# Designing a minibinder against TsaE

The target is the bacterial tRNA threonylcarbamoyladenosine biosynthesis protein TsaE.

Target sequence: MSARAFTSNSEADTRAIASRLAAGLAPGVVLLLSGDLGAGKTVFVRGLAEGLGIMADQVTSPTFTLVHEYRGGRLPLIHVDLYRLDRADLDDIGLDQDLAGTGVTAVEWPERLIRRHAGAVAIHLTDLGANRRTVTVEQSGGWPQTSP

Starting binder: RFYRIRFENQTVRIPRPGKSVEELKSEEFREEIREILRRYARSPTFRIRFSEDVPEEIRELVRELLREVLQ

Here is the predicted structure of the unmutated complex.
Amino acid sequence: MSARAFTSNSEADTRAIASRLAAGLAPGVVLLLSGDLGAGKTVFVRGLAEGLGIMADQVTSPTFTLVHEYRGGRLPLIHVDLYRLDRADLDDIGLDQDLAGTGVTAVEWPERLIRRHAGAVAIHLTDLGANRRTVTVEQSGGWPQTSP
Amino acid sequence: RFYRIRFENQTVRIPRPGKSVEELKSEEFREEIREILRRYARSPTFRIRFSEDVPEEIRELVRELLREVLQ
Repeated sequence: MSARAFTSNSEADTRAIASRLAAGLAPGVVLLLSGDLGAGKTVFVRGLAEGLGIMADQVTSPTFTLVHEYRGGRLPLIHVDLYRLDRADLDDIGLDQDLAGTGVTAVEWPERLIRRHAGAVAIHLTDLGANRRTVTVEQSGGWPQTSP
Repeated sequence: RFYRIRFENQTVRIPRPGKSVEELKSEEFREEIREILRRYARSPTFRIRFSEDVPEEIRELVRELLREVLQ
């Protein structure tokens, strides 16, 4: 288990942290994004998109439809929002092939999941007030080694 | 397993067992689609593509929303 923490003082800082992480992400990675409403999860996904070469302003939360997919960057980005579900299994909403695929899958509200996803990177955003956040990144088995 | 609605490089994927046609008429769905349309609809090459199984009622709803955004 390894963990790193970053301090963010703005939405731009949060996007920069995510963008830098995106440069190191292995194909097929699953990111589990937790934090209270308003903690910056969707802003973080915009930063991931930016780091993958997808225009960040295209990213909207798929709260009602559950899944938005973006192409046009270095890797596909699959953005999932489980907020409206009580209990969720990624296979039941049809993401089993994406989890076996080569893109980046970012899941908001992963506490709704009924089973753990081994190998996922956990990202927790904690609101500190005054536009400050802590971004904590945890991965079992170490930080992603993303060199080709 | 999904209805797919493609807006240029962004695809909305709707799990087929999860949402009825009636739920897809909701204001929440409409506003989600409007947000996407506002980003893309003014491109001269913009097109909306629907997977084969998307009901005609949903296709017409999405086209109506496009007309609203372009006003």

Nothing here has been measured in a laboratory; all structures and effects on binding are computed predictions.

## The binder's strands

Q: Binder R1, in the N-terminal loop, hydrogen-bonds to the backbone of target D92. What does R1M do?

A: It is predicted to be neutral, so the starting design remains the incumbent, the best so far and the basis of the next variant. M1 has no lasting target contact, which suggests the hydrogen bond is dispensable.

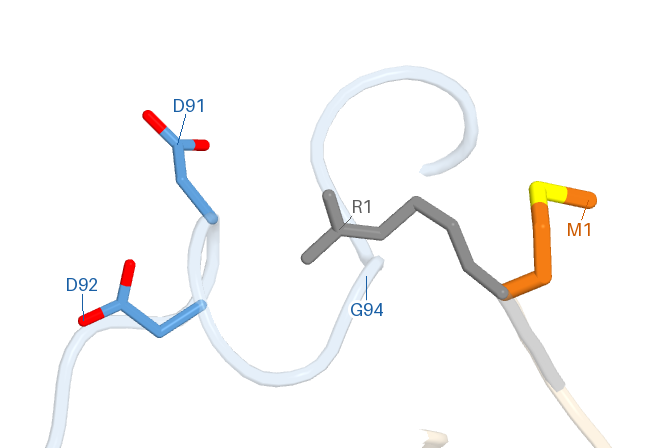
R1M, with the old side chain gray, the new one orange and target D91, D92 and G94 blue. Throughout, dashed lines are the polar contacts of just the one model drawn; the text counts only contacts that most of the models share.

Q: On the binder's second strand, Q10 hydrogen-bonds to target H68 and Y70 and rests against Y70. How does Q10E fare?

A: The predicted effect is negative. E10 still touches Y70 but bonds only to H68, and binder E32 loses its own bond to H68. A second acid near that histidine may compete with E32.

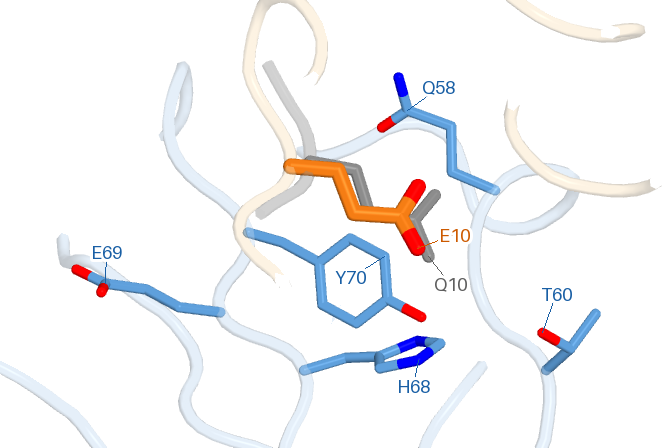
Q10E beside target H68 and Y70.

Q: Further along that strand, I14 lies against target T65. What follows from I14T?

A: This variant is predicted to destabilize the complex greatly. T14 only grazes T65, and binder R4 and R13 lose salt bridges to target E69 and D98, respectively. Threonine is probably too small and polar to replace isoleucine's packing.

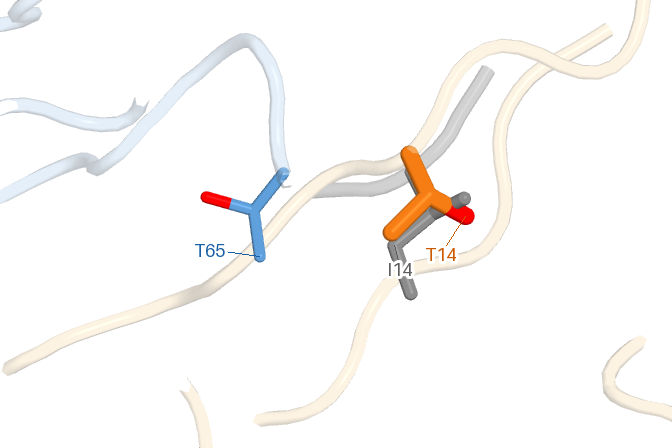
I14T next to target T65.

Q: Binder R4, on the first strand, forms a salt bridge with target E69. What happens with R4W?

A: The replacement is predicted to be deleterious. W4 finds no steady partner, and binder R6 now sits near the like-charged target R71. A less favorable arrangement of charges may be responsible.

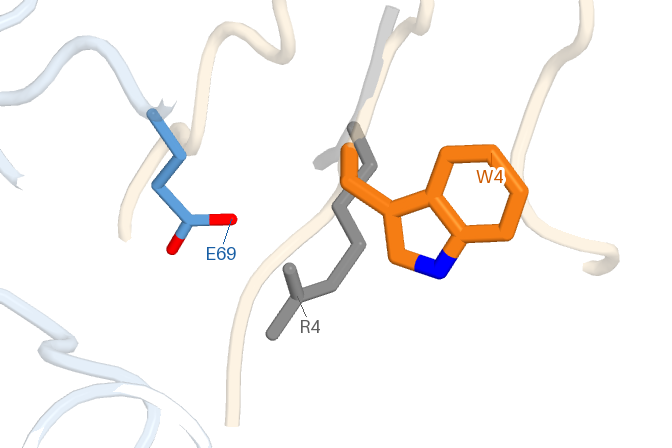
R4W with target E69.

## Around target F64, T65 and H68

Q: Binder loop residue K19 touches target F64 and hydrogen-bonds to its backbone, close to the positively charged target R84. What does K19Y do?

A: It is predicted to stabilize the complex, and this variant becomes the incumbent. Y19 keeps the F64 interactions, adds packing against target T65 and R84, and hydrogen-bonds to R84. Tyrosine plausibly turns a repulsive neighbor into a partner while covering more surface.

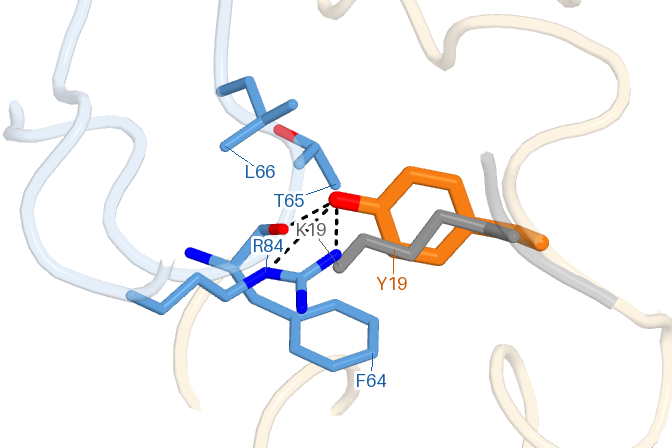
K19Y among target F64, T65, L66 and R84.

Q: With Y19 in place, binder I14 still contacts target T65. How does I14S compare?

A: The predicted effect is strongly negative. S14 hardly reaches T65, the binder shifts, and its R13 loses a backbone hydrogen bond to target V67. As with threonine, the missing nonpolar bulk may be what seats this strand.

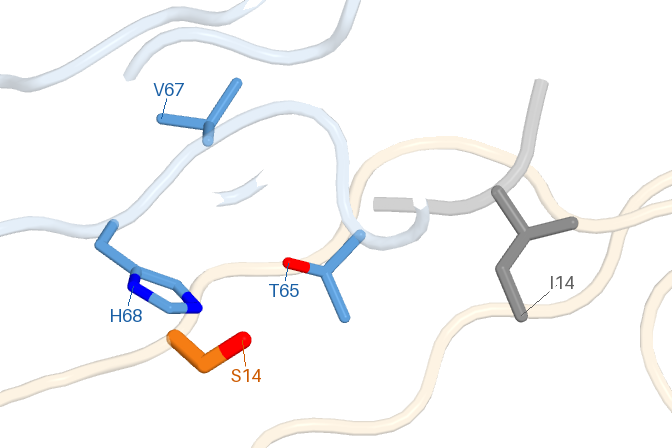
I14S near target T65, V67 and H68, with the old binder laid onto the new pose.

Q: Binder Q10 now hydrogen-bonds to target T60 as well as H68 and Y70. What does Q10E do in this background?

A: It is predicted to be deleterious again. E10 leans on Y70 but makes none of those bonds. A carboxylate is costly to remove from water, and here it seems to gain little in return.

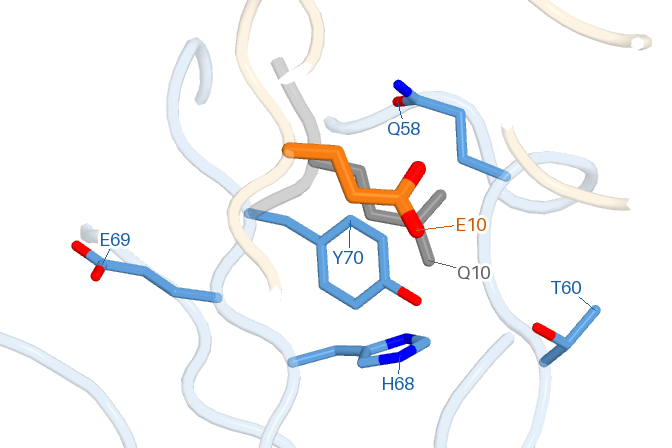
Q10E with target T60, H68 and Y70.

Q: What if Q10W replaces the same glutamine, with its bonds to target T60, H68 and Y70?

A: This is predicted to destabilize the complex severely. The binder cannot be placed reliably, so no new contacts can be described. The large indole may simply not fit.

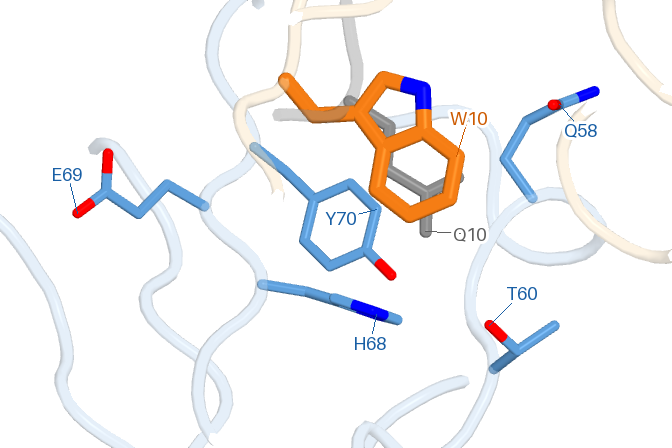
Q10W near target T60, H68 and Y70.

Q: In the binder's second helix, F29 sits against target F64 and T65. How does F29M fare?

A: The predicted effect is large and negative. M29 touches the same residues, but binder I14 loses contact with T65, and binder Y19 stops packing against F64. The rigid ring may organize its neighbors in a way flexible methionine cannot.

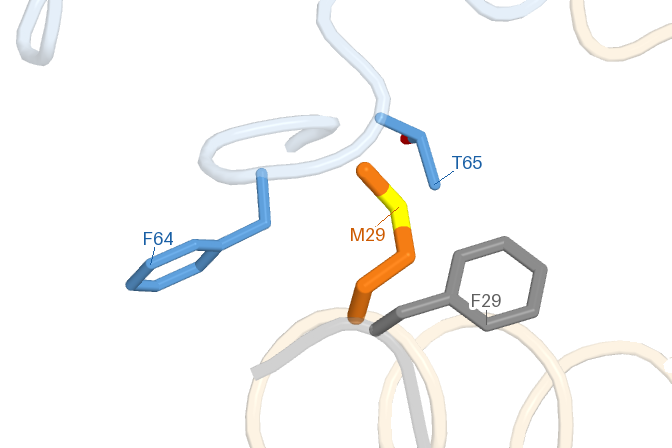
F29M beside target F64 and T65.

Q: On that helix, E32 contacts target P62, T65 and H68, hydrogen-bonding to the F64 and T65 backbone and the T65 and H68 side chains. What comes of E32L?

A: It is predicted to be highly deleterious, and the binder's placement becomes uncertain. Leucine's side chain cannot accept hydrogen bonds, so it probably removes a central polar anchor.

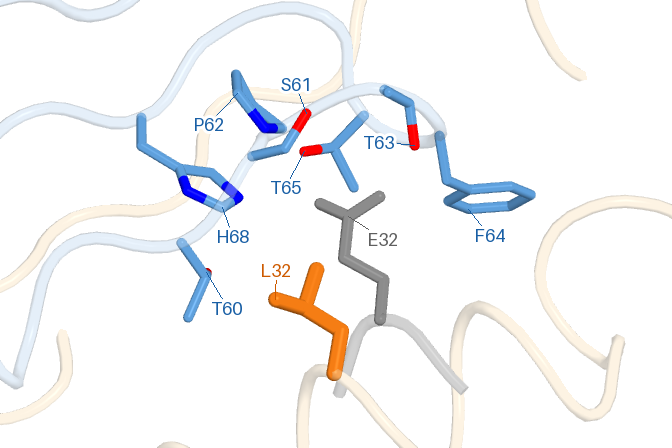
E32L amid target P62, F64, T65 and H68.

## The rim of the interface

Q: Binder F2, on the first strand, lies over target G94. What is the effect of F2I?

A: The variant is predicted to destabilize the complex markedly. I2 has no persistent target contact, and the salt bridges from binder R4 and R13 to target E69 and D98 disappear. Isoleucine's shape may keep this strand end from settling against G94.

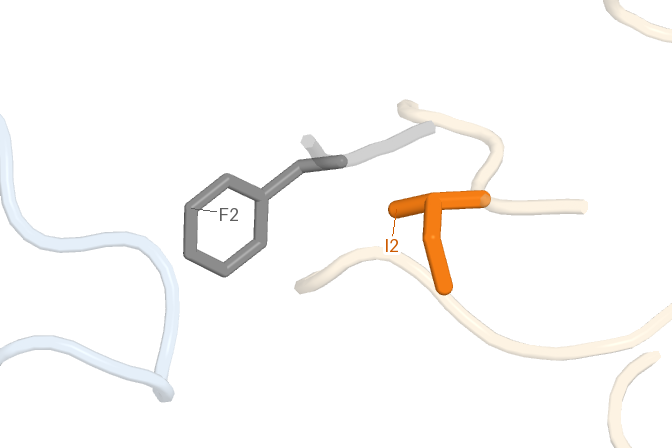
F2I, with the old binder laid onto the new pose and no target residue close enough to draw.

Q: S26, in a binder loop, only brushes target F64. What does S26I do?

A: The predicted effect is strongly negative, and no reliable bound arrangement emerges. Serine's faint contact does not explain this; the loop may need a small or polar residue to hold its shape.

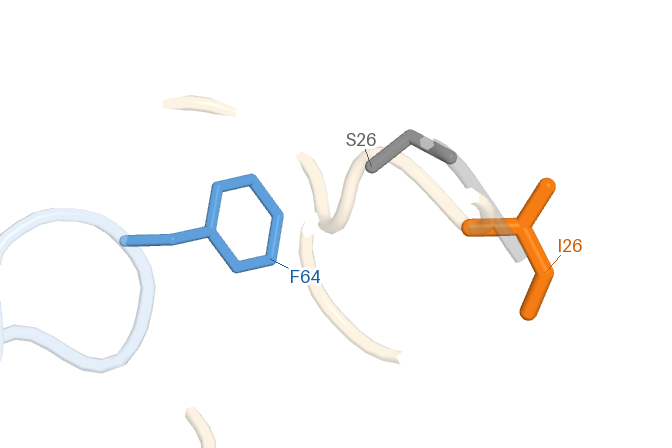
S26I near target F64.

Q: Binder Y40, on the second helix, rests on target Q58. How does Y40H fare?

A: It is predicted to be beneficial, and H40 joins Y19 in the incumbent. Histidine also rests on Q58, so the contacts leave the gain unexplained. A smaller polar ring may suit the glutamine better.

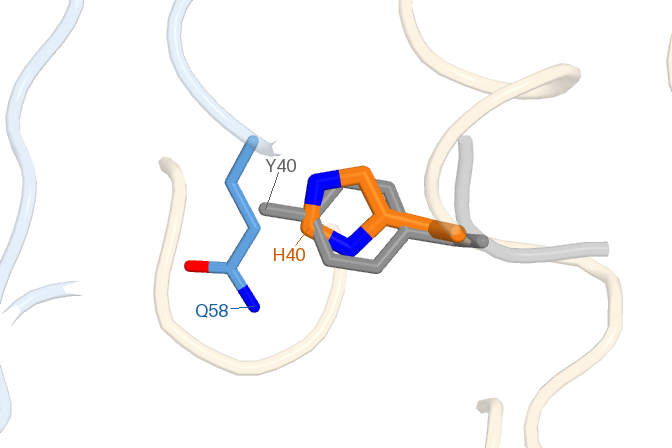
Y40H beside target Q58.

## Along the paired strands

Q: Binder Q10 still hydrogen-bonds to target T60, H68 and Y70 and leans on Y70. What happens with Q10M?

A: The replacement is predicted to be neutral and is not kept. M10 lies against H68 and Y70 without hydrogen bonds. Packing by an uncharged, flexible chain of similar size can apparently make up for them.

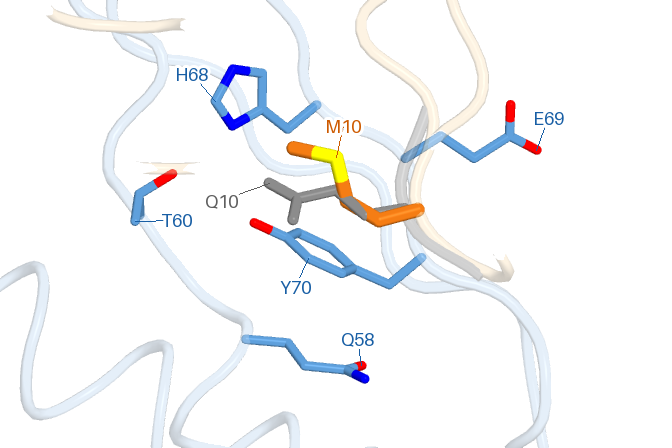
Q10M with target T60, H68 and Y70.

Q: Binder Y3, on the first strand, has no consistent contact with the target. What does Y3Q do?

A: It is predicted to destabilize the complex. Q3 makes no steady contact either, yet binder I14 and Y19 both lose their packing against target T65. The effect is presumably indirect, with tyrosine supporting the binder's own fold.

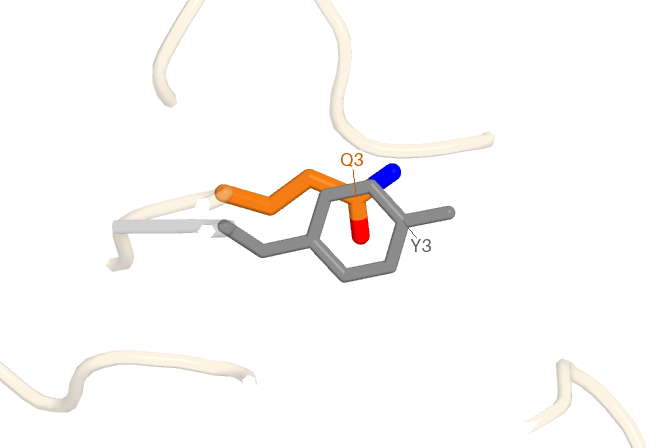
Y3Q, with no target residue near enough to draw.

Q: With both Y19 and H40 in the binder, what does Q10E do at the site touching target T60, H68 and Y70?

A: Here it is predicted to be strongly deleterious. E10 bonds to H68 and touches Y70, while binder E32 loses its H68 bond and its packing against target T65. Since methionine is tolerated, the added charge is a likelier cause than the loss of glutamine's bonds.

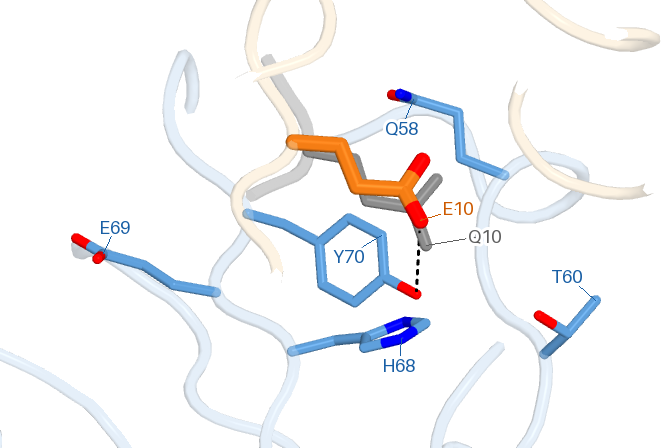
Q10E alongside target T60, H68 and Y70.

Q: Binder F2 still covers target G94. How does F2T compare?

A: The predicted effect is negligible, and the incumbent stays. T2 keeps the G94 contact. The salt bridges lost with F2I are lost here too, but binder R13 gains one with target D96 and a hydrogen bond to the G94 backbone. Staying on G94, with this compensation, may be what separates threonine from isoleucine.

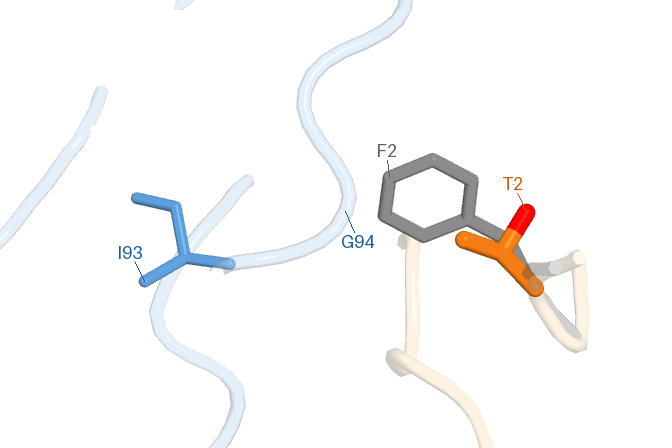
F2T next to target I93 and G94.

## What TsaE wants from a binder

The best design carries K19Y and Y40H. Its interface is modelled with confidence, and its complex is predicted to be far more stable than the starting one.

Final binder: RFYRIRFENQTVRIPRPGYSVEELKSEEFREEIREILRRHARSPTFRIRFSEDVPEEIRELVRELLREVLQ

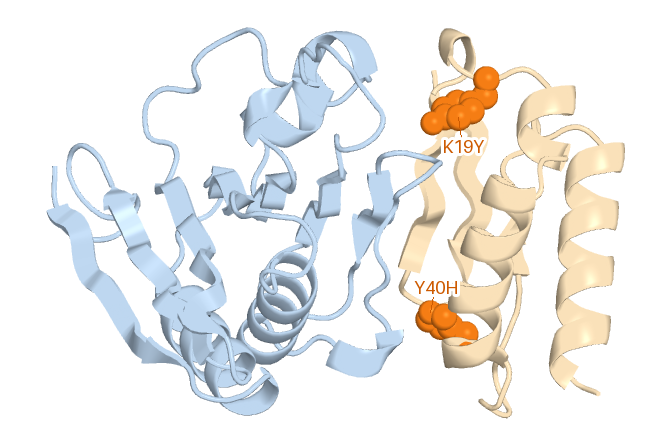
The whole final complex, with the target pale blue, the binder pale orange and side chains that differ from the start as orange spheres.

The predictions favor a binder that pairs a strand with the target and surrounds the target's F64–T65 loop. Binder N9, T11 and R13 make backbone hydrogen bonds to target R71, E69 and V67. Around the loop, the favored binder side chains are a hydrogen-bonding glutamate at 32, a bulky nonpolar residue at 14, an aromatic ring at 29, and tyrosine rather than lysine at 19, facing target R84.

Toward the edges, the predictions prefer histidine to tyrosine at binder position 40 and arginine to tryptophan at 4. They accept glutamine or methionine at 10, and phenylalanine or threonine at 2. They argue against glutamate or tryptophan at 10, small polar residues at 14, leucine at 32 and isoleucine at 2. They also favor keeping binder Y3 and S26, which appear to matter despite little or no contact with the target.